The binder covered an exposed strand edge, a neighbouring helix and several loops of its target, a bacterial envelope stress response protein of the Asp23/Gls24 family. No binder here was made or assayed; structures and binding outcomes alike were computed.

Target sequence: MNDTIAGNLHVANDVLADMVGNAALECYGVVGMAAPNAADGIAKILPASRLRRGVVVTTTEVGVHVELYVVIEYGTNINTVSQNLVDQVTFALSEYARVPLDGVEVHVQGVKVRK

Starting minibinder, 85 residues: GRVRINVDIKEIKKMSPEELEEFLKKNFPPVSEEEFNELVKEVVEEEGEAQVYGVYPAKKGEPPRSSFALIKDGELIAALSVVEN

Binder residues A50, V52, G54, Y56 and A58, in and just before strand 1, formed backbone hydrogen bonds along the target from V111 to V104. Binder helix 3 lay against target Y74, N77 and V111. Every substitution was made in the binder, and each mutant was compared with the parent sequence, meaning the best design up to that point.

N6P/L80E/V82K, when placed in the starting design, shifted predicted binding favorably. On strand 3, L80 had lacked a steady contact, whereas E80 hydrogen-bonded to target N79, whose amide is a natural partner for a carboxylate. K82 gave up valine's faint contact with target N79, and loop position 6 stayed off the interface. Binder N37 also engaged target N77 and I78, while binder E49 lost its salt bridge to target K112. The new polar contacts may have helped, though no substitution was isolated. All three were carried forward.

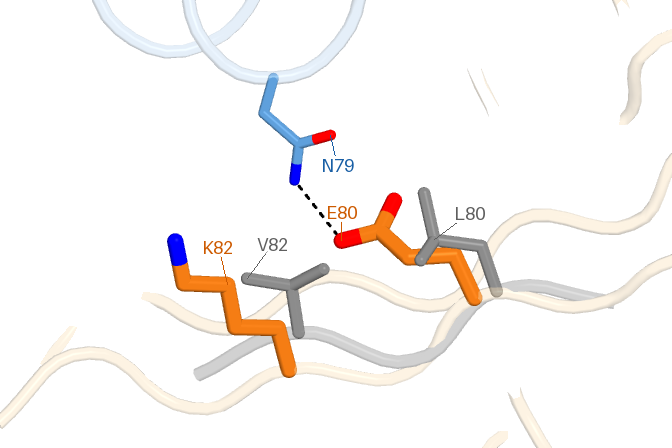
L80E/V82K beside target N79, with old side chains in gray, new ones in orange and target residues in blue. Here and below, any dashes link polar atoms that lie close in one sampled model; only those that persist from model to model count as bonds in the text.

The note on P29E/E62K read: seemed to help predicted binding. Neither loop position held a steady target contact before or after. Binder N37 gained a hydrogen bond to target N79, but the contacts offered no direct explanation. Both substitutions joined the parent sequence.

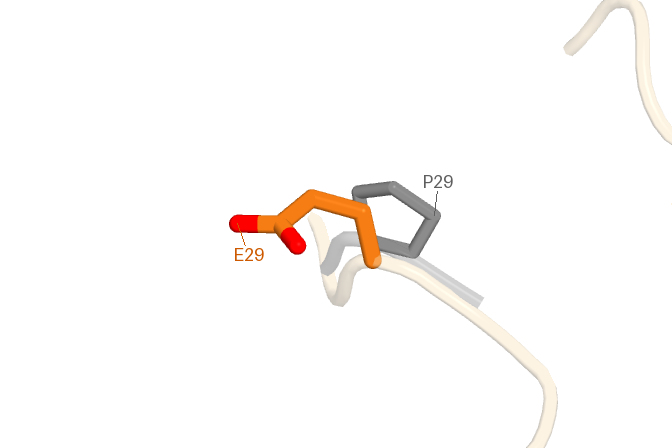
P29E, with no target residue near enough to be drawn.

According to the prediction, the A50L/Y53N mutant bound far worse than the parent sequence. Leucine at loop position 50 lost alanine's backbone hydrogen bond to target V111, and asparagine on strand 1 lost the tyrosine's packing against target Q109. Either loss could have loosened this end of the paired strands.

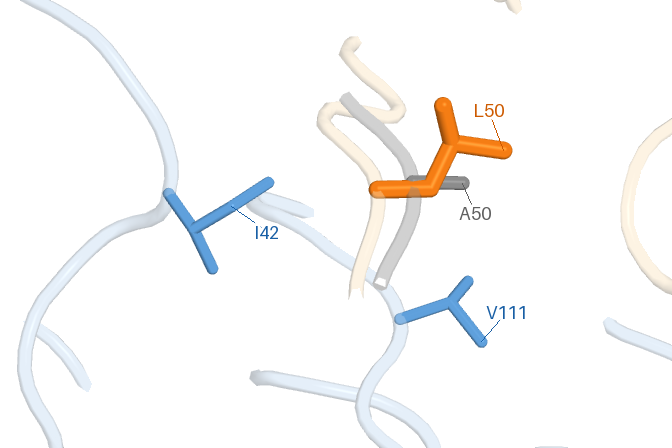
A50L with target I42 and V111.

Introduced into the binder, E33T/A50M/V55L severely compromised the expected affinity. In the parent sequence, E33 on helix 3 had hydrogen-bonded to target N77, A50 had paired with target V111, and V55 on strand 1 had rested on target E105 and H107. The mutant could not be placed reliably on the target, so its contacts were unknown.

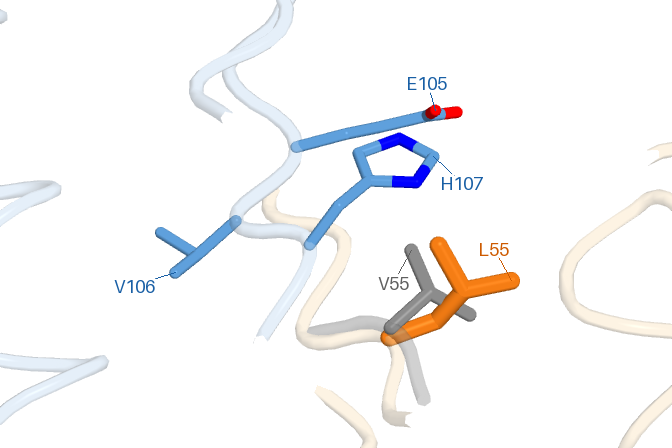
V55L with target E105, V106 and H107.

In the log, P17H was predicted to bind more loosely than the parent sequence. The proline, in helix 2, had only grazed target E105, and histidine made no lasting contact. Binder N37 lost its hydrogen bond to target N79, and binder V40 came off target I78. An indirect effect of removing a rigid proline was possible, but the cause remained unclear.

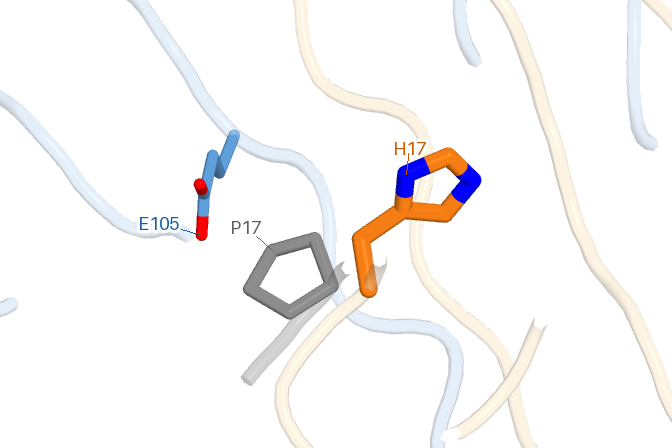
P17H with target E105.

Placing G48K in the parent sequence left modelled binding about where it was. The loop glycine had brushed target K112 and V113, and lysine formed a backbone hydrogen bond with the latter, while binder N37 lost its bond to target N79. The position apparently had room for a long side chain without profiting from it, and glycine was retained.

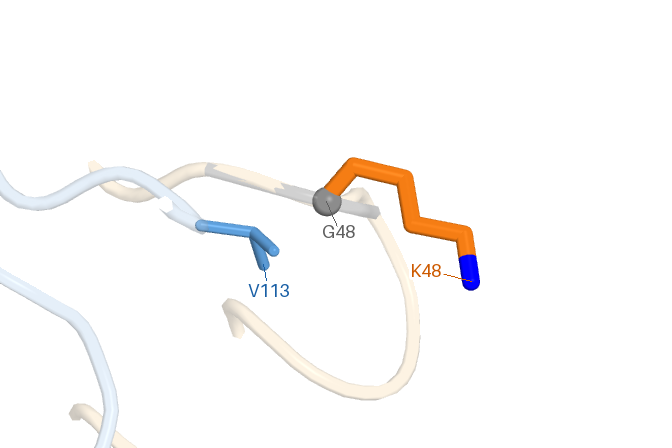
G48K with target V113.

V55L/A58T seemed to hurt binding in the prediction. On strand 1, L55 still met target H107 but no longer E105. T58 preserved alanine's packing with target V86 and backbone pairing with target V104, and added a hydrogen bond to that same backbone. The extra bond was not enough to make the pair useful, and neither substitution could be blamed separately.

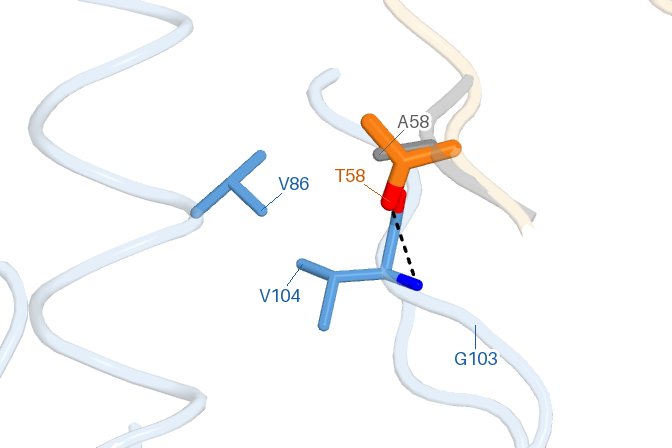
A58T with target V86, G103 and V104.

The F36E/Y53P/E84Y mutant was predicted to bind far worse than the parent sequence, and no trustworthy complex emerged. Previously, F36 in helix 3 had lightly touched target I78, Y53 had leaned on target Q109, and loop residue E84 had skimmed target N79. Proline lacks a backbone NH and may have disrupted strand 1, though exchanging a hydrophobic ring for a charge at position 36 could also have harmed the fold.

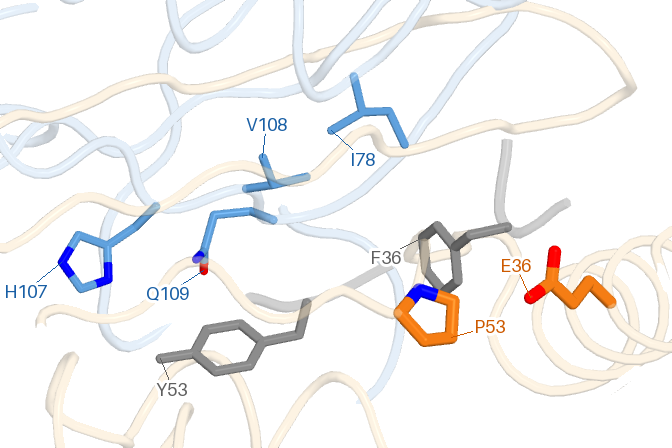
Y53P and F36E laid onto the parent sequence's pose, with target I78, H107, V108 and Q109.

Introducing Y53R/Y56R/A58I into strand 1 reduced the computed affinity. R53 stayed against target Q109 and hydrogen-bonded to its backbone, and I58 kept alanine's contacts. R56 still reached target S82, Q83 and V106 but lost V86, suggesting that arginine covered this hydrophobic spot less well than a tyrosine ring.

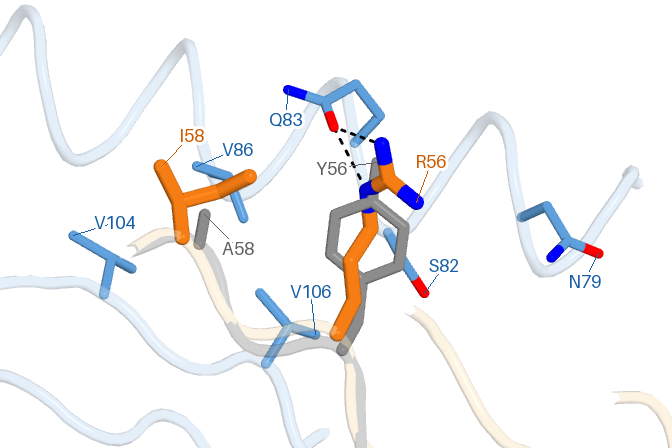
Y56R/A58I with target S82, Q83, V86, V104 and V106.

The entry for P57R read: binder predicted to be tighter than the parent sequence. Both proline and arginine lay against target E105, but arginine brought a positive charge near that acid and restored a backbone NH to strand 1. Either might have helped, although no salt bridge appeared. Binder K13 gained a hydrogen bond to the backbone of target A39, and binder N37 lost its bond to target N79, which was evidently dispensable. P57R was carried forward.

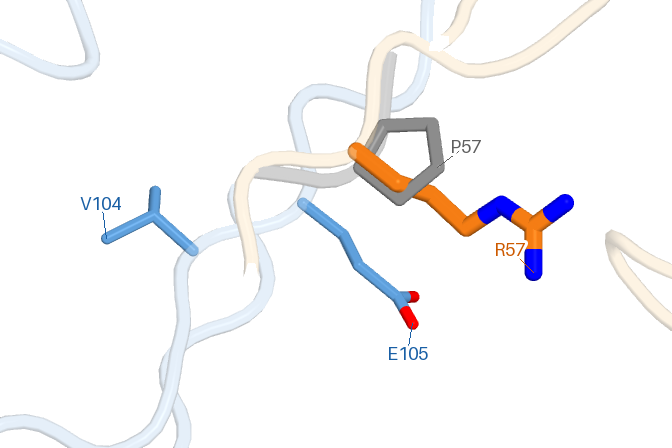
P57R with target V104 and E105.

V44L/V52N, placed in the new parent sequence, shifted predicted binding very unfavorably. L44 in helix 3 kept target Y74 and V111 and also reached K112. N52 on strand 1 held its backbone bond to target G110 but lost the packing against target V108, and binder E45 no longer packed against target Y74. A polar amide between the target's valines was a plausible cost, as was crowding by the larger leucine.

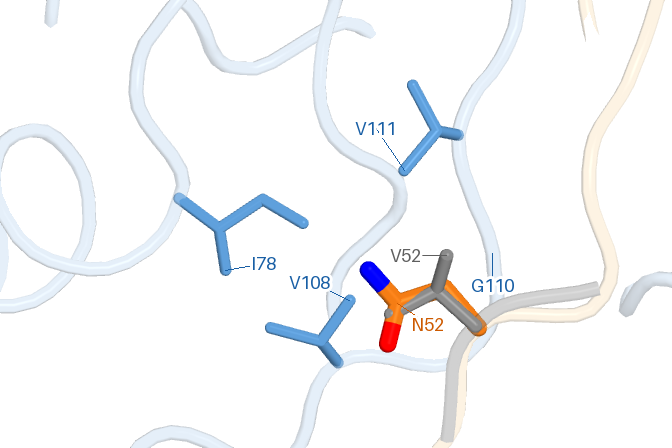
V52N with target I78, V108, G110 and V111.

The comment on K13L/Y56T/K59R was that it seemed to weaken modelled binding. Leucine in helix 1 could not make lysine's hydrogen bonds to target N37 and A39. T56 kept its backbone pairing but fell short of target S82, Q83 and V86, while R59 preserved the salt bridge to target D102. Positions 13 and 56 were therefore the likelier causes.

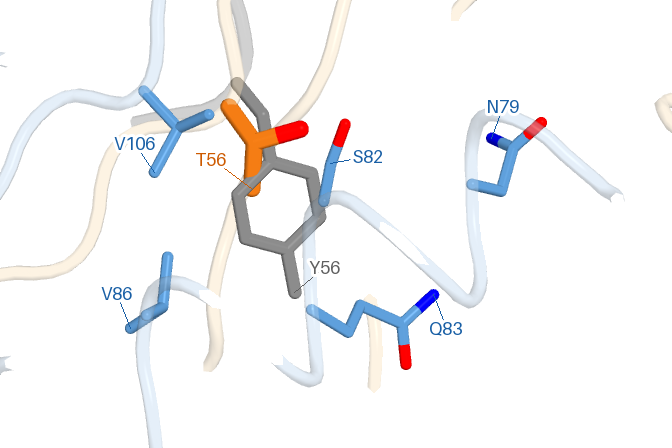
Y56T with target N79, S82, Q83, V86 and V106.

By the prediction, the Y56S mutant bound worse than the parent sequence. Serine maintained the backbone bond to target V106 but left target S82, Q83 and V86 without the ring's cover. Binder A58 also lost target V86, and binder S66 its hydrogen bond to target N79. This single substitution suggested that backbone pairing alone could not replace the tyrosine's grip on the target helix.

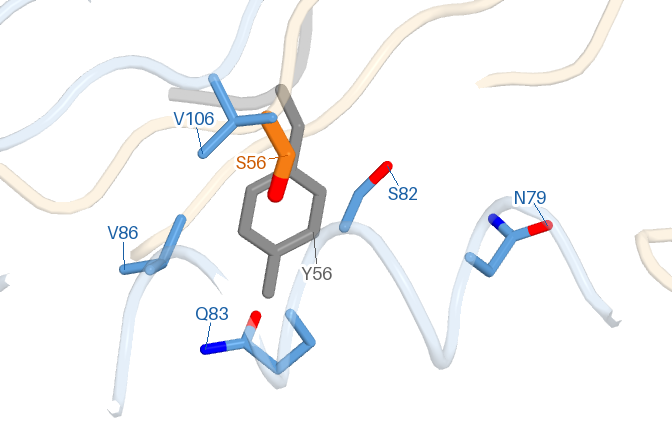
Y56S with target N79, S82, Q83, V86 and V106.

E33I/N37F/E80D gave a greatly compromised computed affinity. In helix 3, I33 lost the hydrogen bond to target N77, and F37 traded a hydrogen bond to the backbone of target I78 for packing. D80, a carbon shorter than glutamate, no longer bonded to target N79. Together, the losses suggested that this patch favored polar partners with enough reach.

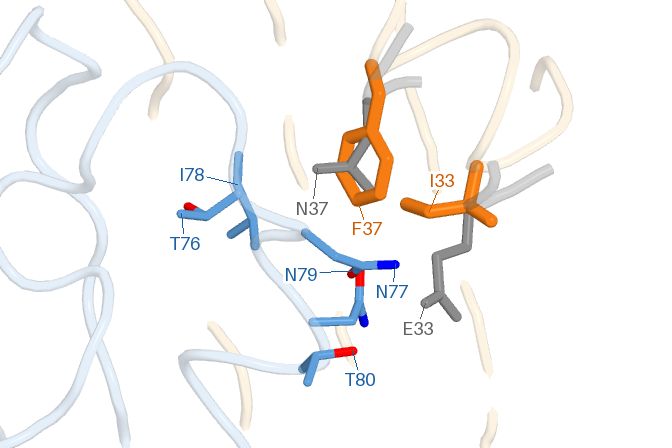
E33I/N37F with target T76, N77, I78, N79 and T80.

A50M went into the log as predicted to be far looser than the parent sequence. Methionine only grazed target I42 and V111, and alanine's backbone bond to the latter disappeared, as did the bond from binder Y53 to the backbone of target G41. A larger side chain probably pushed the backbones apart, which also fitted the earlier mutants containing A50L or A50M.

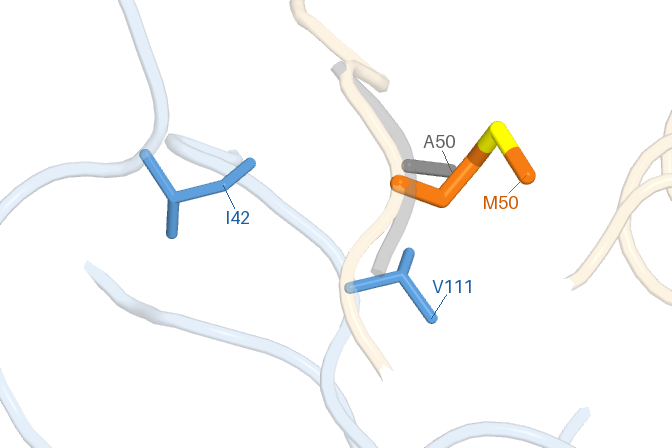
A50M with target I42 and V111.

With K41W/V55F in the parent sequence, predicted binding stayed roughly unchanged. W41 in helix 3 kept lysine's contacts with target Y74 and G75 and added packing and a hydrogen bond at target T76. F55 retained target E105 but lost H107, and binder R57 formed a salt bridge with target E105. Gains and losses may have cancelled, and the pair was not adopted.

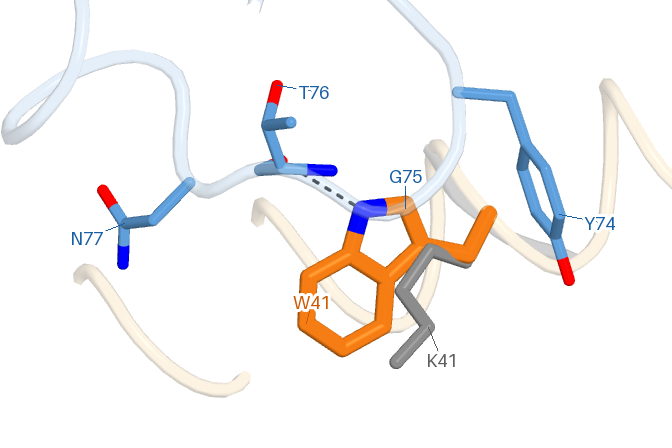
K41W with target Y74, G75, T76 and N77.

The note on V40T/G48W/A50W read: seemed to hurt predicted binding badly. V40 in helix 3 had nestled against target I78 and V111, G48 had sat near target V113, and A50 had paired with target V111. The mutant had no dependable bound arrangement to inspect. Tryptophan at position 50 was a reasonable suspect after A50M, though the other substitutions may have contributed.

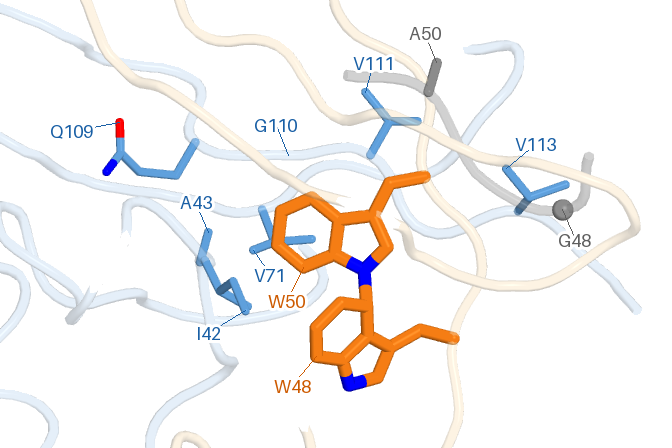
G48W/A50W with target I42, A43, V71, Q109, G110, V111 and V113.

The E49F/Y56R mutant was computed to bind worse than the parent sequence. Phenylalanine at loop position 49 met target I42, as glutamate had. R56 hydrogen-bonded to target Q83 but again lost V86, consistent with a preference for tyrosine, although Y56R was never examined alone.

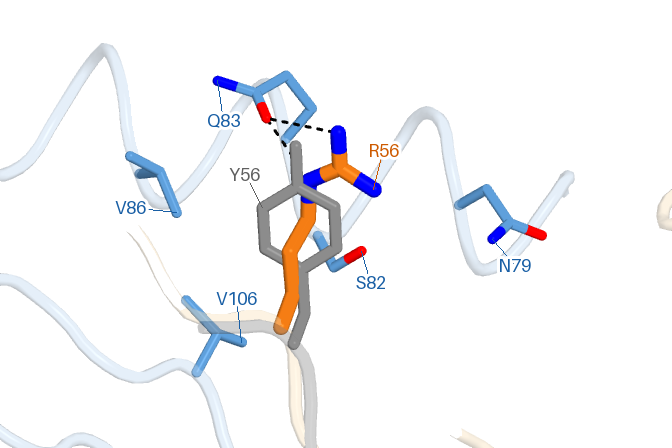
Y56R with target N79, S82, Q83, V86 and V106.

Once introduced, G54V/Y56S sharply lowered the expected affinity. S56 again lost the packing on target S82, Q83 and V86. V54 kept glycine's backbone bond to target V108 and added a side chain against target I78 and V108, while binder V52 lost its backbone bond to target G110. The drop exceeded that for Y56S alone, suggesting that valine wedged the strands apart.

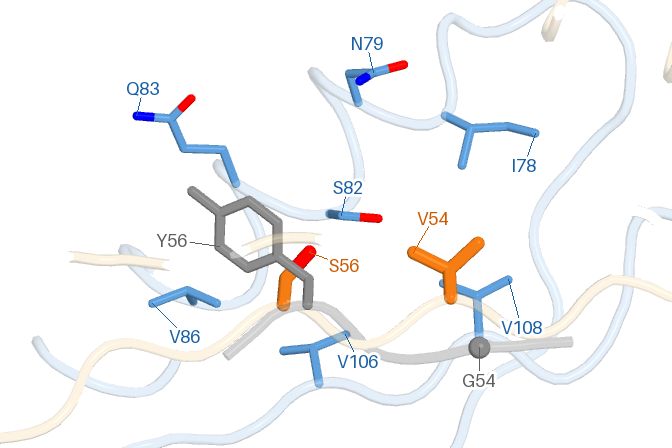
G54V/Y56S with target I78, S82, Q83, V86, V106 and V108.

The best design overall carried N6P/P29E/P57R/E62K/L80E/V82K and was predicted to bind far better than the start, with a confidently modelled interface.

Final sequence: GRVRIPVDIKEIKKMSPEELEEFLKKNFEPVSEEEFNELVKEVVEEEGEAQVYGVYRAKKGKPPRSSFALIKDGELIAAESKVEN

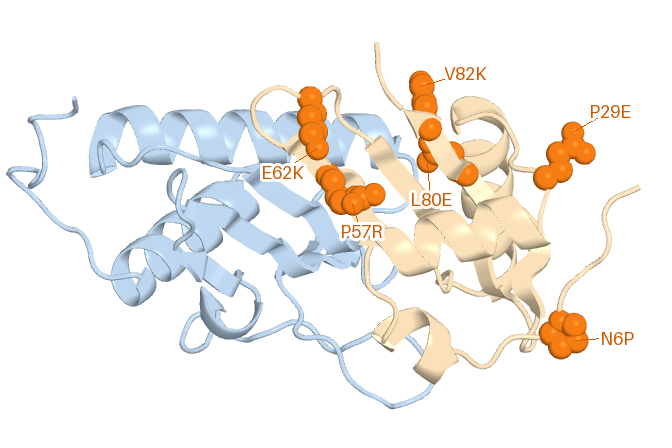
The whole final complex, with the target in pale blue, the binder in pale orange and side chains that differ from the start as orange spheres.

The predictions favored a binder that paired with the target's exposed strand through the backbones of binder positions 50, 52, 54, 56, 58 and 60. Along that stretch they favored small residues at 50 and 54, a hydrophobic valine at 52 against target V108 and V111, tyrosine at 56 across the target helix, and arginine over proline at 57 beside target E105. Around it, binder V40, V44 and F68 supplied hydrophobic packing, polar E33, N37, S66 and E80 hydrogen-bonded to target N77 through N79, and binder K13 and K59 held target loops.

The clearest things to avoid were bulk at binder position 50 and a small side chain at 56. Evidence from combined substitutions also argued against bulk at 54, a polar residue at 52, proline at 53, and removing the hydrogen bonds to target N77 through N79. Extra contacts at binder positions 41 and 48 came with no predicted gain.